Designing an antibody against a Funneliformis protein

A phenylalanine near the end of a helix, just ahead of a loop rich in proline and glycine, is the landmark of this site on the Funneliformis protein 7170_t:CDS:1. The binder is an antibody Fv. All structures and outcomes here come from computation, not from experiment.

Target: MPRRIKWTQEELDALEKGMNEHGTNWETILLFYGPPGGPLKNRNSIQLKDKARNEKRRREKEGLQLGIFEKATGPNITLLTHQNTYV

Starting design: VH: EVQLLESGGGLVQPGGSLRLSCAASGFTFRVPYMMWVRQAPGKGLEWVSGIVVAVDTTVYADSVKGRFTISRDNSKNTLYLQMNSLRAEDTAVYYCAYLGFDDSTGSRFDIWGQGTMVTVSS VL: DIQMTQSPSTLSASVGDRVTITCRASQSVSNYLAWYQQKPGKAPKLLIYKASTLASGVPSRFSGSGSGTEFTLTISSLQPDDFATYYCQQSYSNPTFGQGTKVEIK

The predicted pose of the binder on its target:
Amino acid sequence: MPRRIKWTQEELDALEKGMNEHGTNWETILLFYGPPGGPLKNRNSIQLKDKARNEKRRREKEGLQLGIFEKATGPNITLLTHQNTYV
Amino acid sequence: EVQLLESGGGLVQPGGSLRLSCAASGFTFRVPYMMWVRQAPGKGLEWVSGIVVAVDTTVYADSVKGRFTISRDNSKNTLYLQMNSLRAEDTAVYYCAYLGFDDSTGSRFDIWGQGTMVTVSS
Amino acid sequence: DIQMTQSPSTLSASVGDRVTITCRASQSVSNYLAWYQQKPGKAPKLLIYKASTLASGVPSRFSGSGSGTEFTLTISSLQPDDFATYYCQQSYSNPTFGQGTKVEIK
């Protein structure tokens, strides 16, 4: 059942702004943008990491400038699930 | 060292207004979130209002929405709570709080004022 | 609003005891759960955030666990400084606190 919550433009803008301020420190980005009332309140650090990497890949395929998403690295899959915190 | 000092509390009649101030000193860190929390005498804590600093978005508890306004003045390092149409149930000690983050340790910490008493009574 | 219910409301304990406080949410709050300590006449102090992460400067005898709707604060060996009232708080939505648990000397 494809119920994945689609990223909004507000969320994407917040991710980009957060990365410009904090690099790939996903937990720090969430401290600033993830409180209730914030644009990333419905996201976790894994989702931020995955979205940033997917945006980098999309820009690479489309020949667009990477901008801050150049810093997105690594696979979005962890070896452990519920017992590893999002770091 | 950051310290918070609340002021502006006092005795007011129902329907009246007060403005609380929360002055910060020693401002040298990044603050993700600022809030007001109140506590009625002998009762538990109640979140009142907050600001998501990165986007300057304000949020309110349902019990105060439309009557209270949170704001800040960065040039004065001061957080405000404008309270209008006050009711007896608003009687409480009001705390301001900053939820901070230390880049060097990666840990959260909190800073609270000592509170200011608001009494709404005829 | 998400209702937060703590148990017990009051707990009598001796220095050295293991103390456990539970907090139940009316709906899932994921891991957006904090624990605060408050002593009489003082402002609250953050102990734990994200359900299990200790705030800066908090002693390791404090620990938190849980996710979703049920959470636990544990003090592994109660110290004289730990007699206080403890509140859980969710931040999945507009923050709400539990009603508090007072830990008293036996």

Residues are numbered sequentially along each chain, not by an antibody convention. Each design adds one mutation to the running best, and the mutation is carried forward only if it improves the prediction.

1. Heavy-chain Arg108, in CDR-H3, rests against target Leu31. Could you estimate whether Arg108 to Glu strengthens, weakens or preserves binding? Prediction: it strengthens it, and this design becomes the running best. Glu keeps the Leu31 contact, while light-chain Ser91 leaves target Pro36. No new bond explains the gain, but a shorter side chain may sit more comfortably beside the leucine.

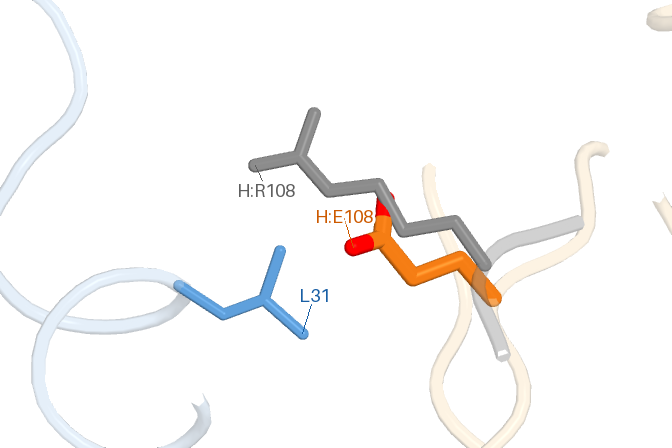
Heavy-chain Arg108 to Glu beside target Leu31, with the old side chain gray, the new one orange and the target's residues blue. Throughout, dashed lines are the polar contacts of just the one model drawn; the description keeps to bonds found in a majority of the models.

2. Heavy-chain Glu108 now lies against target Leu31. What happens to binding in the Glu108 to Val variant? Prediction: it likely goes up, and Val joins the running best. Val still meets Leu31. Light-chain Ser91 and Pro95 gain contact with target Pro36, and light-chain Tyr32 hydrogen-bonds to the backbone of target Arg43. A compact, nonpolar side chain plausibly suits leucine better than a charge, which is costly to shield from water.

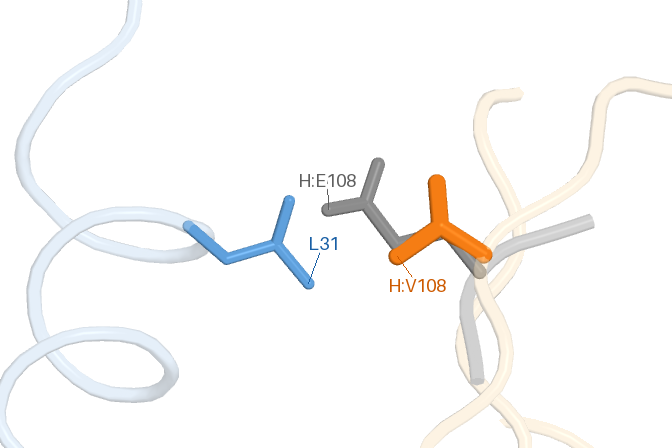
Heavy-chain Glu108 to Val, shown with target Leu31.

3. Heavy-chain Ala54, in CDR-H2, nestles against target Phe32 and Tyr33. If Ala54 to Asp were the only difference from the running best, would binding remain the same? Prediction: no, it would decrease sharply. The complex can no longer be modelled with confidence, so the new contacts are unknown. A carboxylate is probably unwelcome where a methyl group met two aromatic rings.

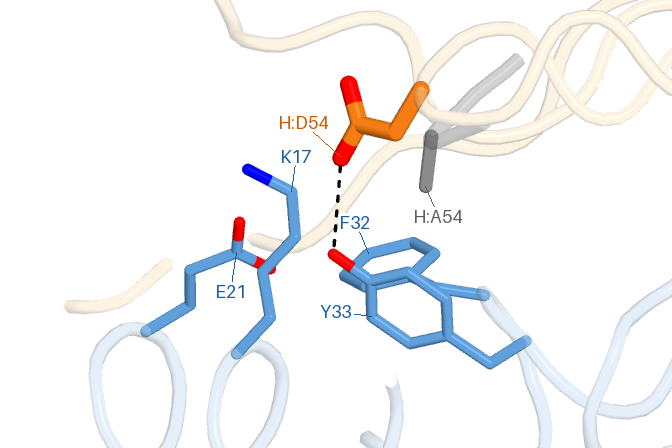
Heavy-chain Ala54 to Asp, shown with target Lys17, Glu21, Phe32 and Tyr33.

4. Heavy-chain Val52, also in CDR-H2, lies along target Pro35, Gly37 and Gly38. After Val52 to Tyr, how well does this binder bind? Prediction: probably far less well than before. Tyr hydrogen-bonds to the Pro35 backbone and touches Pro36 and both glycines. Light-chain Tyr32 replaces heavy-chain Tyr33 against Pro35 but loses its bond to target Arg43, and light-chain Lys50 loses a salt bridge with target Glu27. The large ring seems to shift how the loop is held, costing more than its hydrogen bond returns.

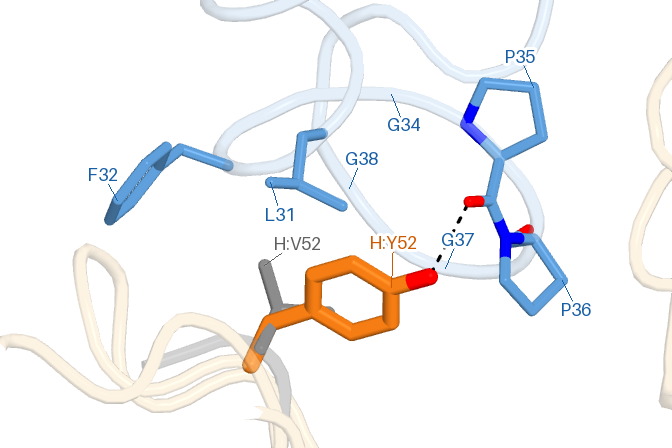
Heavy-chain Val52 to Tyr, shown with target Leu31, Phe32 and the loop from Gly34 to Gly38.

5. Heavy-chain Arg30, in CDR-H1, hydrogen-bonds to target His22 and leans on target Phe32. Verdict on Arg30 to Leu? Prediction: neutral, so Arg stays. Leu keeps the Phe32 contact without the hydrogen bond, and light-chain Ser91 and Pro95 slip away from target Pro36. A good nonpolar fit against the ring may offset these losses.

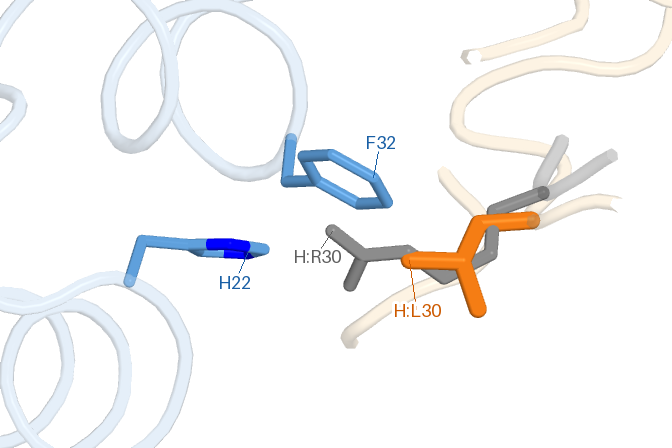
Heavy-chain Arg30 to Leu, shown with target His22 and Phe32.

6. Light-chain Asn31, in CDR-L1, has no lasting contact with the target. By your best estimate, does Asn31 to Arg strengthen, weaken or preserve binding? Prediction: it preserves it, and the running best is unchanged. Despite its longer reach, Arg finds no consistent partner either, which suggests that this position lies outside the working interface.

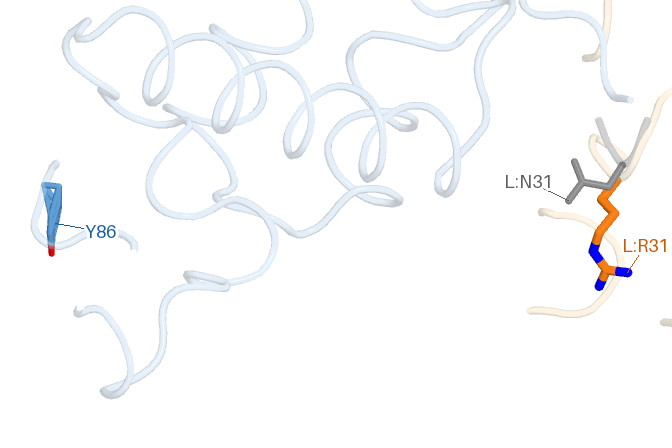
Light-chain Asn31 to Arg, shown with target Tyr86.

7. Light-chain Ser91, in CDR-L3, touches target Pro36. What happens to binding in the Ser91 to Tyr variant? Prediction: it likely stays put, so Ser remains. Tyr only grazes Pro36, light-chain Pro95 loses that proline, and light-chain Tyr32 loses its bond to target Arg43. Aromatic rings often stack well on proline, but this one apparently does not, and the lost contacts seem dispensable here.

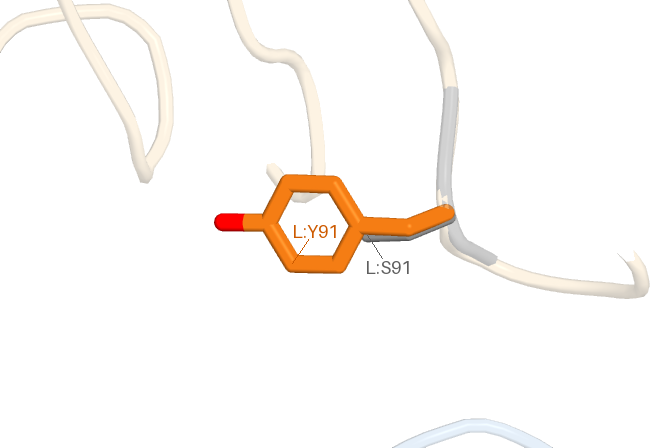
Light-chain Ser91 to Tyr, with the old binder laid onto the new pose and no target residue close enough to draw.

8. Neighbouring light-chain Tyr92 makes no persistent contact with the target. If Tyr92 to Asn were the only difference from the running best, would binding remain the same? Prediction: no, it would increase, and Asn is carried forward. Asn brushes target Pro35 and Pro36, while light-chain Ser91 leaves Pro36. Such light contacts hardly explain the gain, though removing a bulky ring may let the loops settle together.

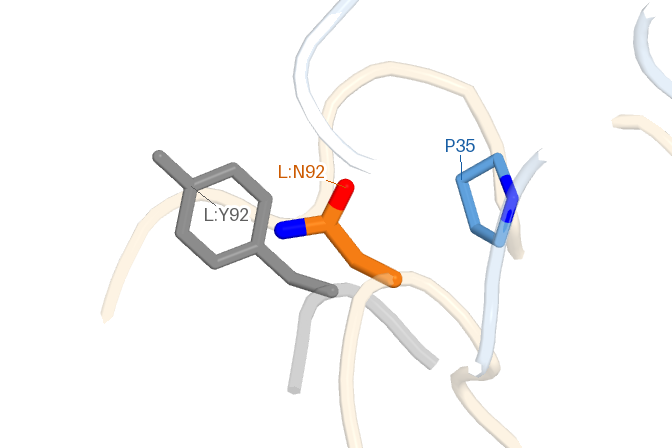
Light-chain Tyr92 to Asn, shown with target Pro35.

9. Heavy-chain Val108 sits against target Leu31, now in a binder with light-chain Asn92. After Val108 to Glu, how well does this binder bind? Prediction: probably much less well than before. Glu still reaches Leu31, so the difference likely lies in the chemistry of that contact. Glu's earlier advantage over Arg made it only the better of two charged residues beside a hydrophobic partner.

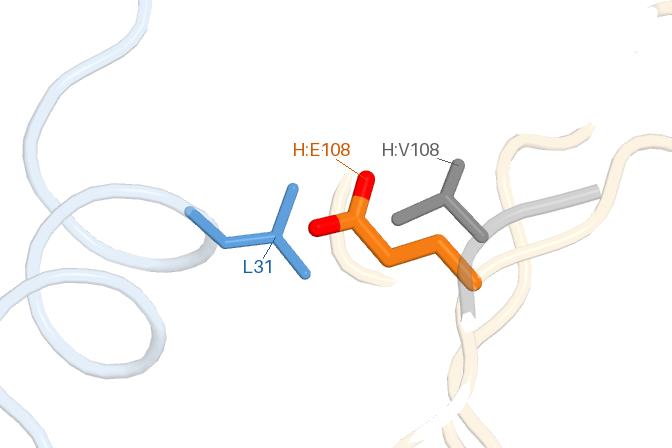
Heavy-chain Val108 to Glu, shown with target Leu31.

10. In the running best, heavy-chain Val52 rests on target Gly37 and Gly38. Verdict on Val52 to Gln? Prediction: detrimental. Gln hydrogen-bonds to the backbone of target Gly34 and keeps Gly38, but lets go of Gly37. As with Tyr, a new backbone bond is not enough. Glycines allow a very close approach, which probably favors a short, nonpolar side chain.

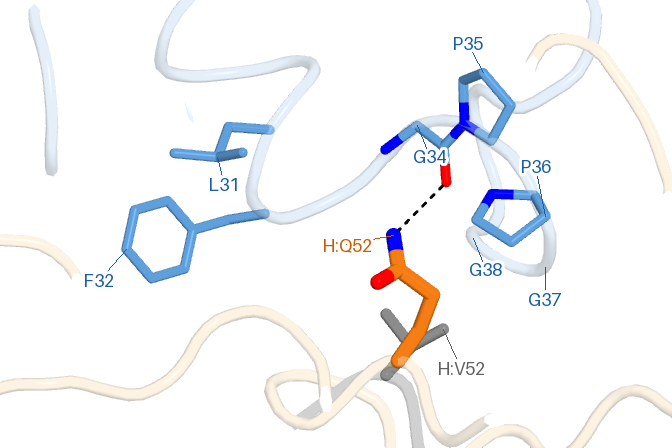
Heavy-chain Val52 to Gln, shown with target Leu31, Phe32 and the loop from Gly34 to Gly38.

11. Heavy-chain Val31, in CDR-H1, only skims target Phe32. Would you estimate that Val31 to Thr strengthens, weakens or preserves binding? Prediction: it weakens it greatly. Thr has nearly the same shape and skims Phe32 too, so the contacts leave the loss unexplained. Trading a methyl for a hydroxyl may unsettle the loop that positions heavy-chain Arg30 and Pro32.

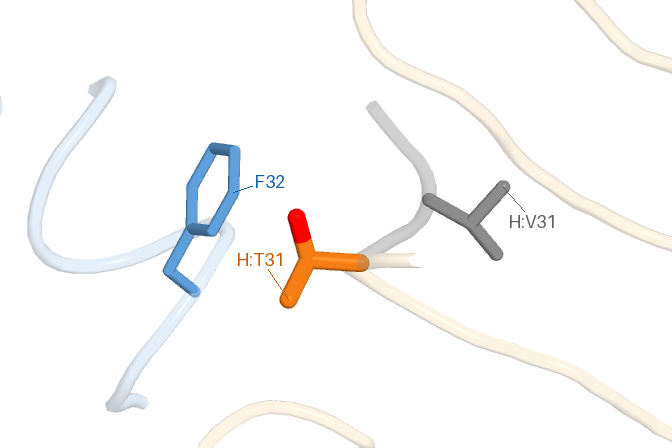
Heavy-chain Val31 to Thr, shown with target Phe32.

12. Heavy-chain Val31 is still in place, at the fringe of target Phe32. What happens to binding in the Val31 to Asp variant? Prediction: it likely goes far down. No reliable arrangement of the complex emerges, so Asp's contacts cannot be read. Together with Thr, this suggests that the position needs nonpolar character, however little target it touches.

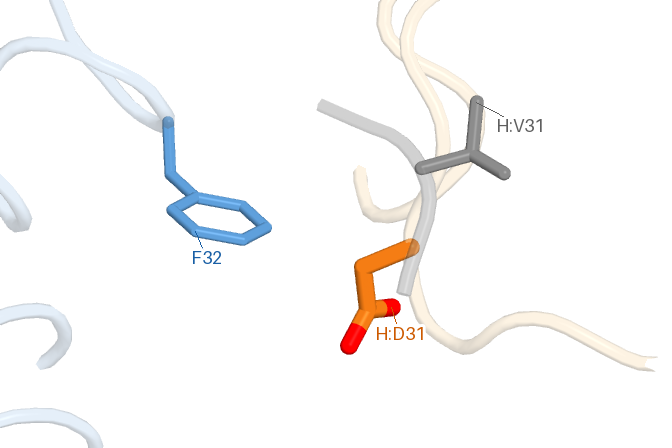
Heavy-chain Val31 to Asp, laid onto the earlier design's pose and shown with target Phe32.

13. Heavy-chain Phe101, in CDR-H3, presses against Thr28, Leu31 and Phe32 on the target helix. If Phe101 to Trp were the only difference from the running best, would binding remain the same? Prediction: no, it would decrease steeply. Trp touches the same residues, so the contacts give no explanation. Its larger ring may fit poorly in a space that Phe already fills.

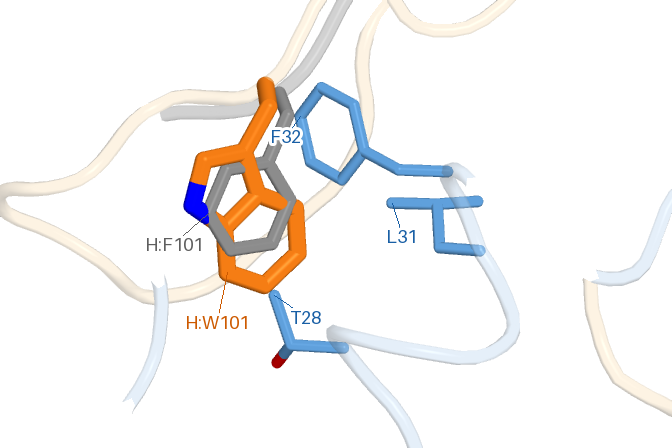
Heavy-chain Phe101 to Trp, shown with target Thr28, Leu31 and Phe32.

14. Heavy-chain Arg30 retains its hydrogen bond to target His22 and its contact with target Phe32. After Arg30 to Phe, how well does this binder bind? Prediction: probably less well than before. The new ring meets Phe32, as heavy-chain Ala54 now does, but the His22 bond is gone. Leu gave up that bond without penalty in an earlier background, so the rigid ring's shape may also be at fault.

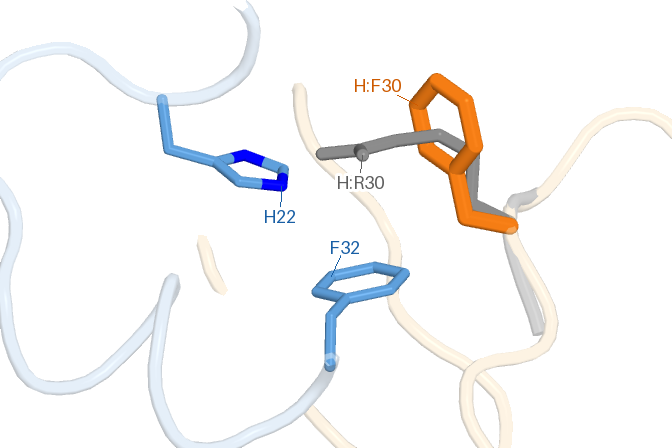
Heavy-chain Arg30 to Phe, shown with target His22 and Phe32.

15. Heavy-chain Arg30 spans target His22 and Phe32 in the running best. Verdict on Arg30 to Asn? Prediction: detrimental. Asn touches Phe32, and heavy-chain Ala54 again gains that contact, but no bond to His22 forms. Asn is probably too short to reach the histidine and too polar to compensate as Leu may have done.

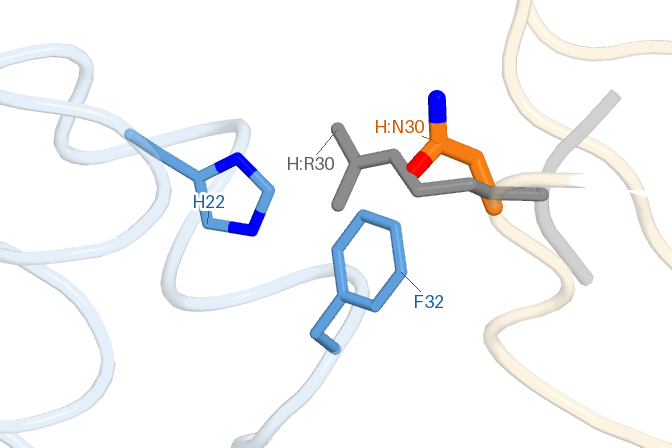
Heavy-chain Arg30 to Asn, shown with target His22 and Phe32.

The overall best is design 8, which differs from the start by heavy-chain Arg108 to Val and light-chain Tyr92 to Asn. It is predicted to bind far better than the starting design, with moderate confidence in the modelled interface.

Final design: VH: EVQLLESGGGLVQPGGSLRLSCAASGFTFRVPYMMWVRQAPGKGLEWVSGIVVAVDTTVYADSVKGRFTISRDNSKNTLYLQMNSLRAEDTAVYYCAYLGFDDSTGSVFDIWGQGTMVTVSS VL: DIQMTQSPSTLSASVGDRVTITCRASQSVSNYLAWYQQKPGKAPKLLIYKASTLASGVPSRFSGSGSGTEFTLTISSLQPDDFATYYCQQSNSNPTFGQGTKVEIK

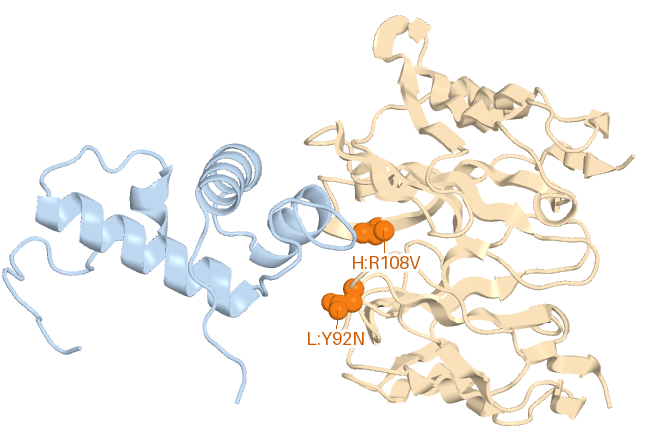
The whole final complex, with the target pale blue, the binder pale orange and the side chains that differ from the start as orange spheres.

What does this target want from a binder? The predictions favor closely fitted, mostly nonpolar side chains. On the target helix, heavy-chain Phe101, Val108 and Pro32 surround Leu31, while heavy-chain Ala54 and Val55 meet target Tyr33. Beside target Phe32, they favor Val at heavy-chain position 31 and Arg at position 30, where it also bonds to target His22, although Leu appears tolerable.

Along the target loop, they favor compact heavy-chain Val52 against the glycines and Asn over Tyr at light-chain position 92. Light-chain Tyr32 covers target Pro35, while heavy-chain Tyr33 and light-chain Pro95 cover target Pro36. In the heavy chain, the predictions argue against charge at 108, Asp at 54, polar residues at 31, Phe or Asn at 30, and extra bulk at 52 or 101, even when it brings a new hydrogen bond.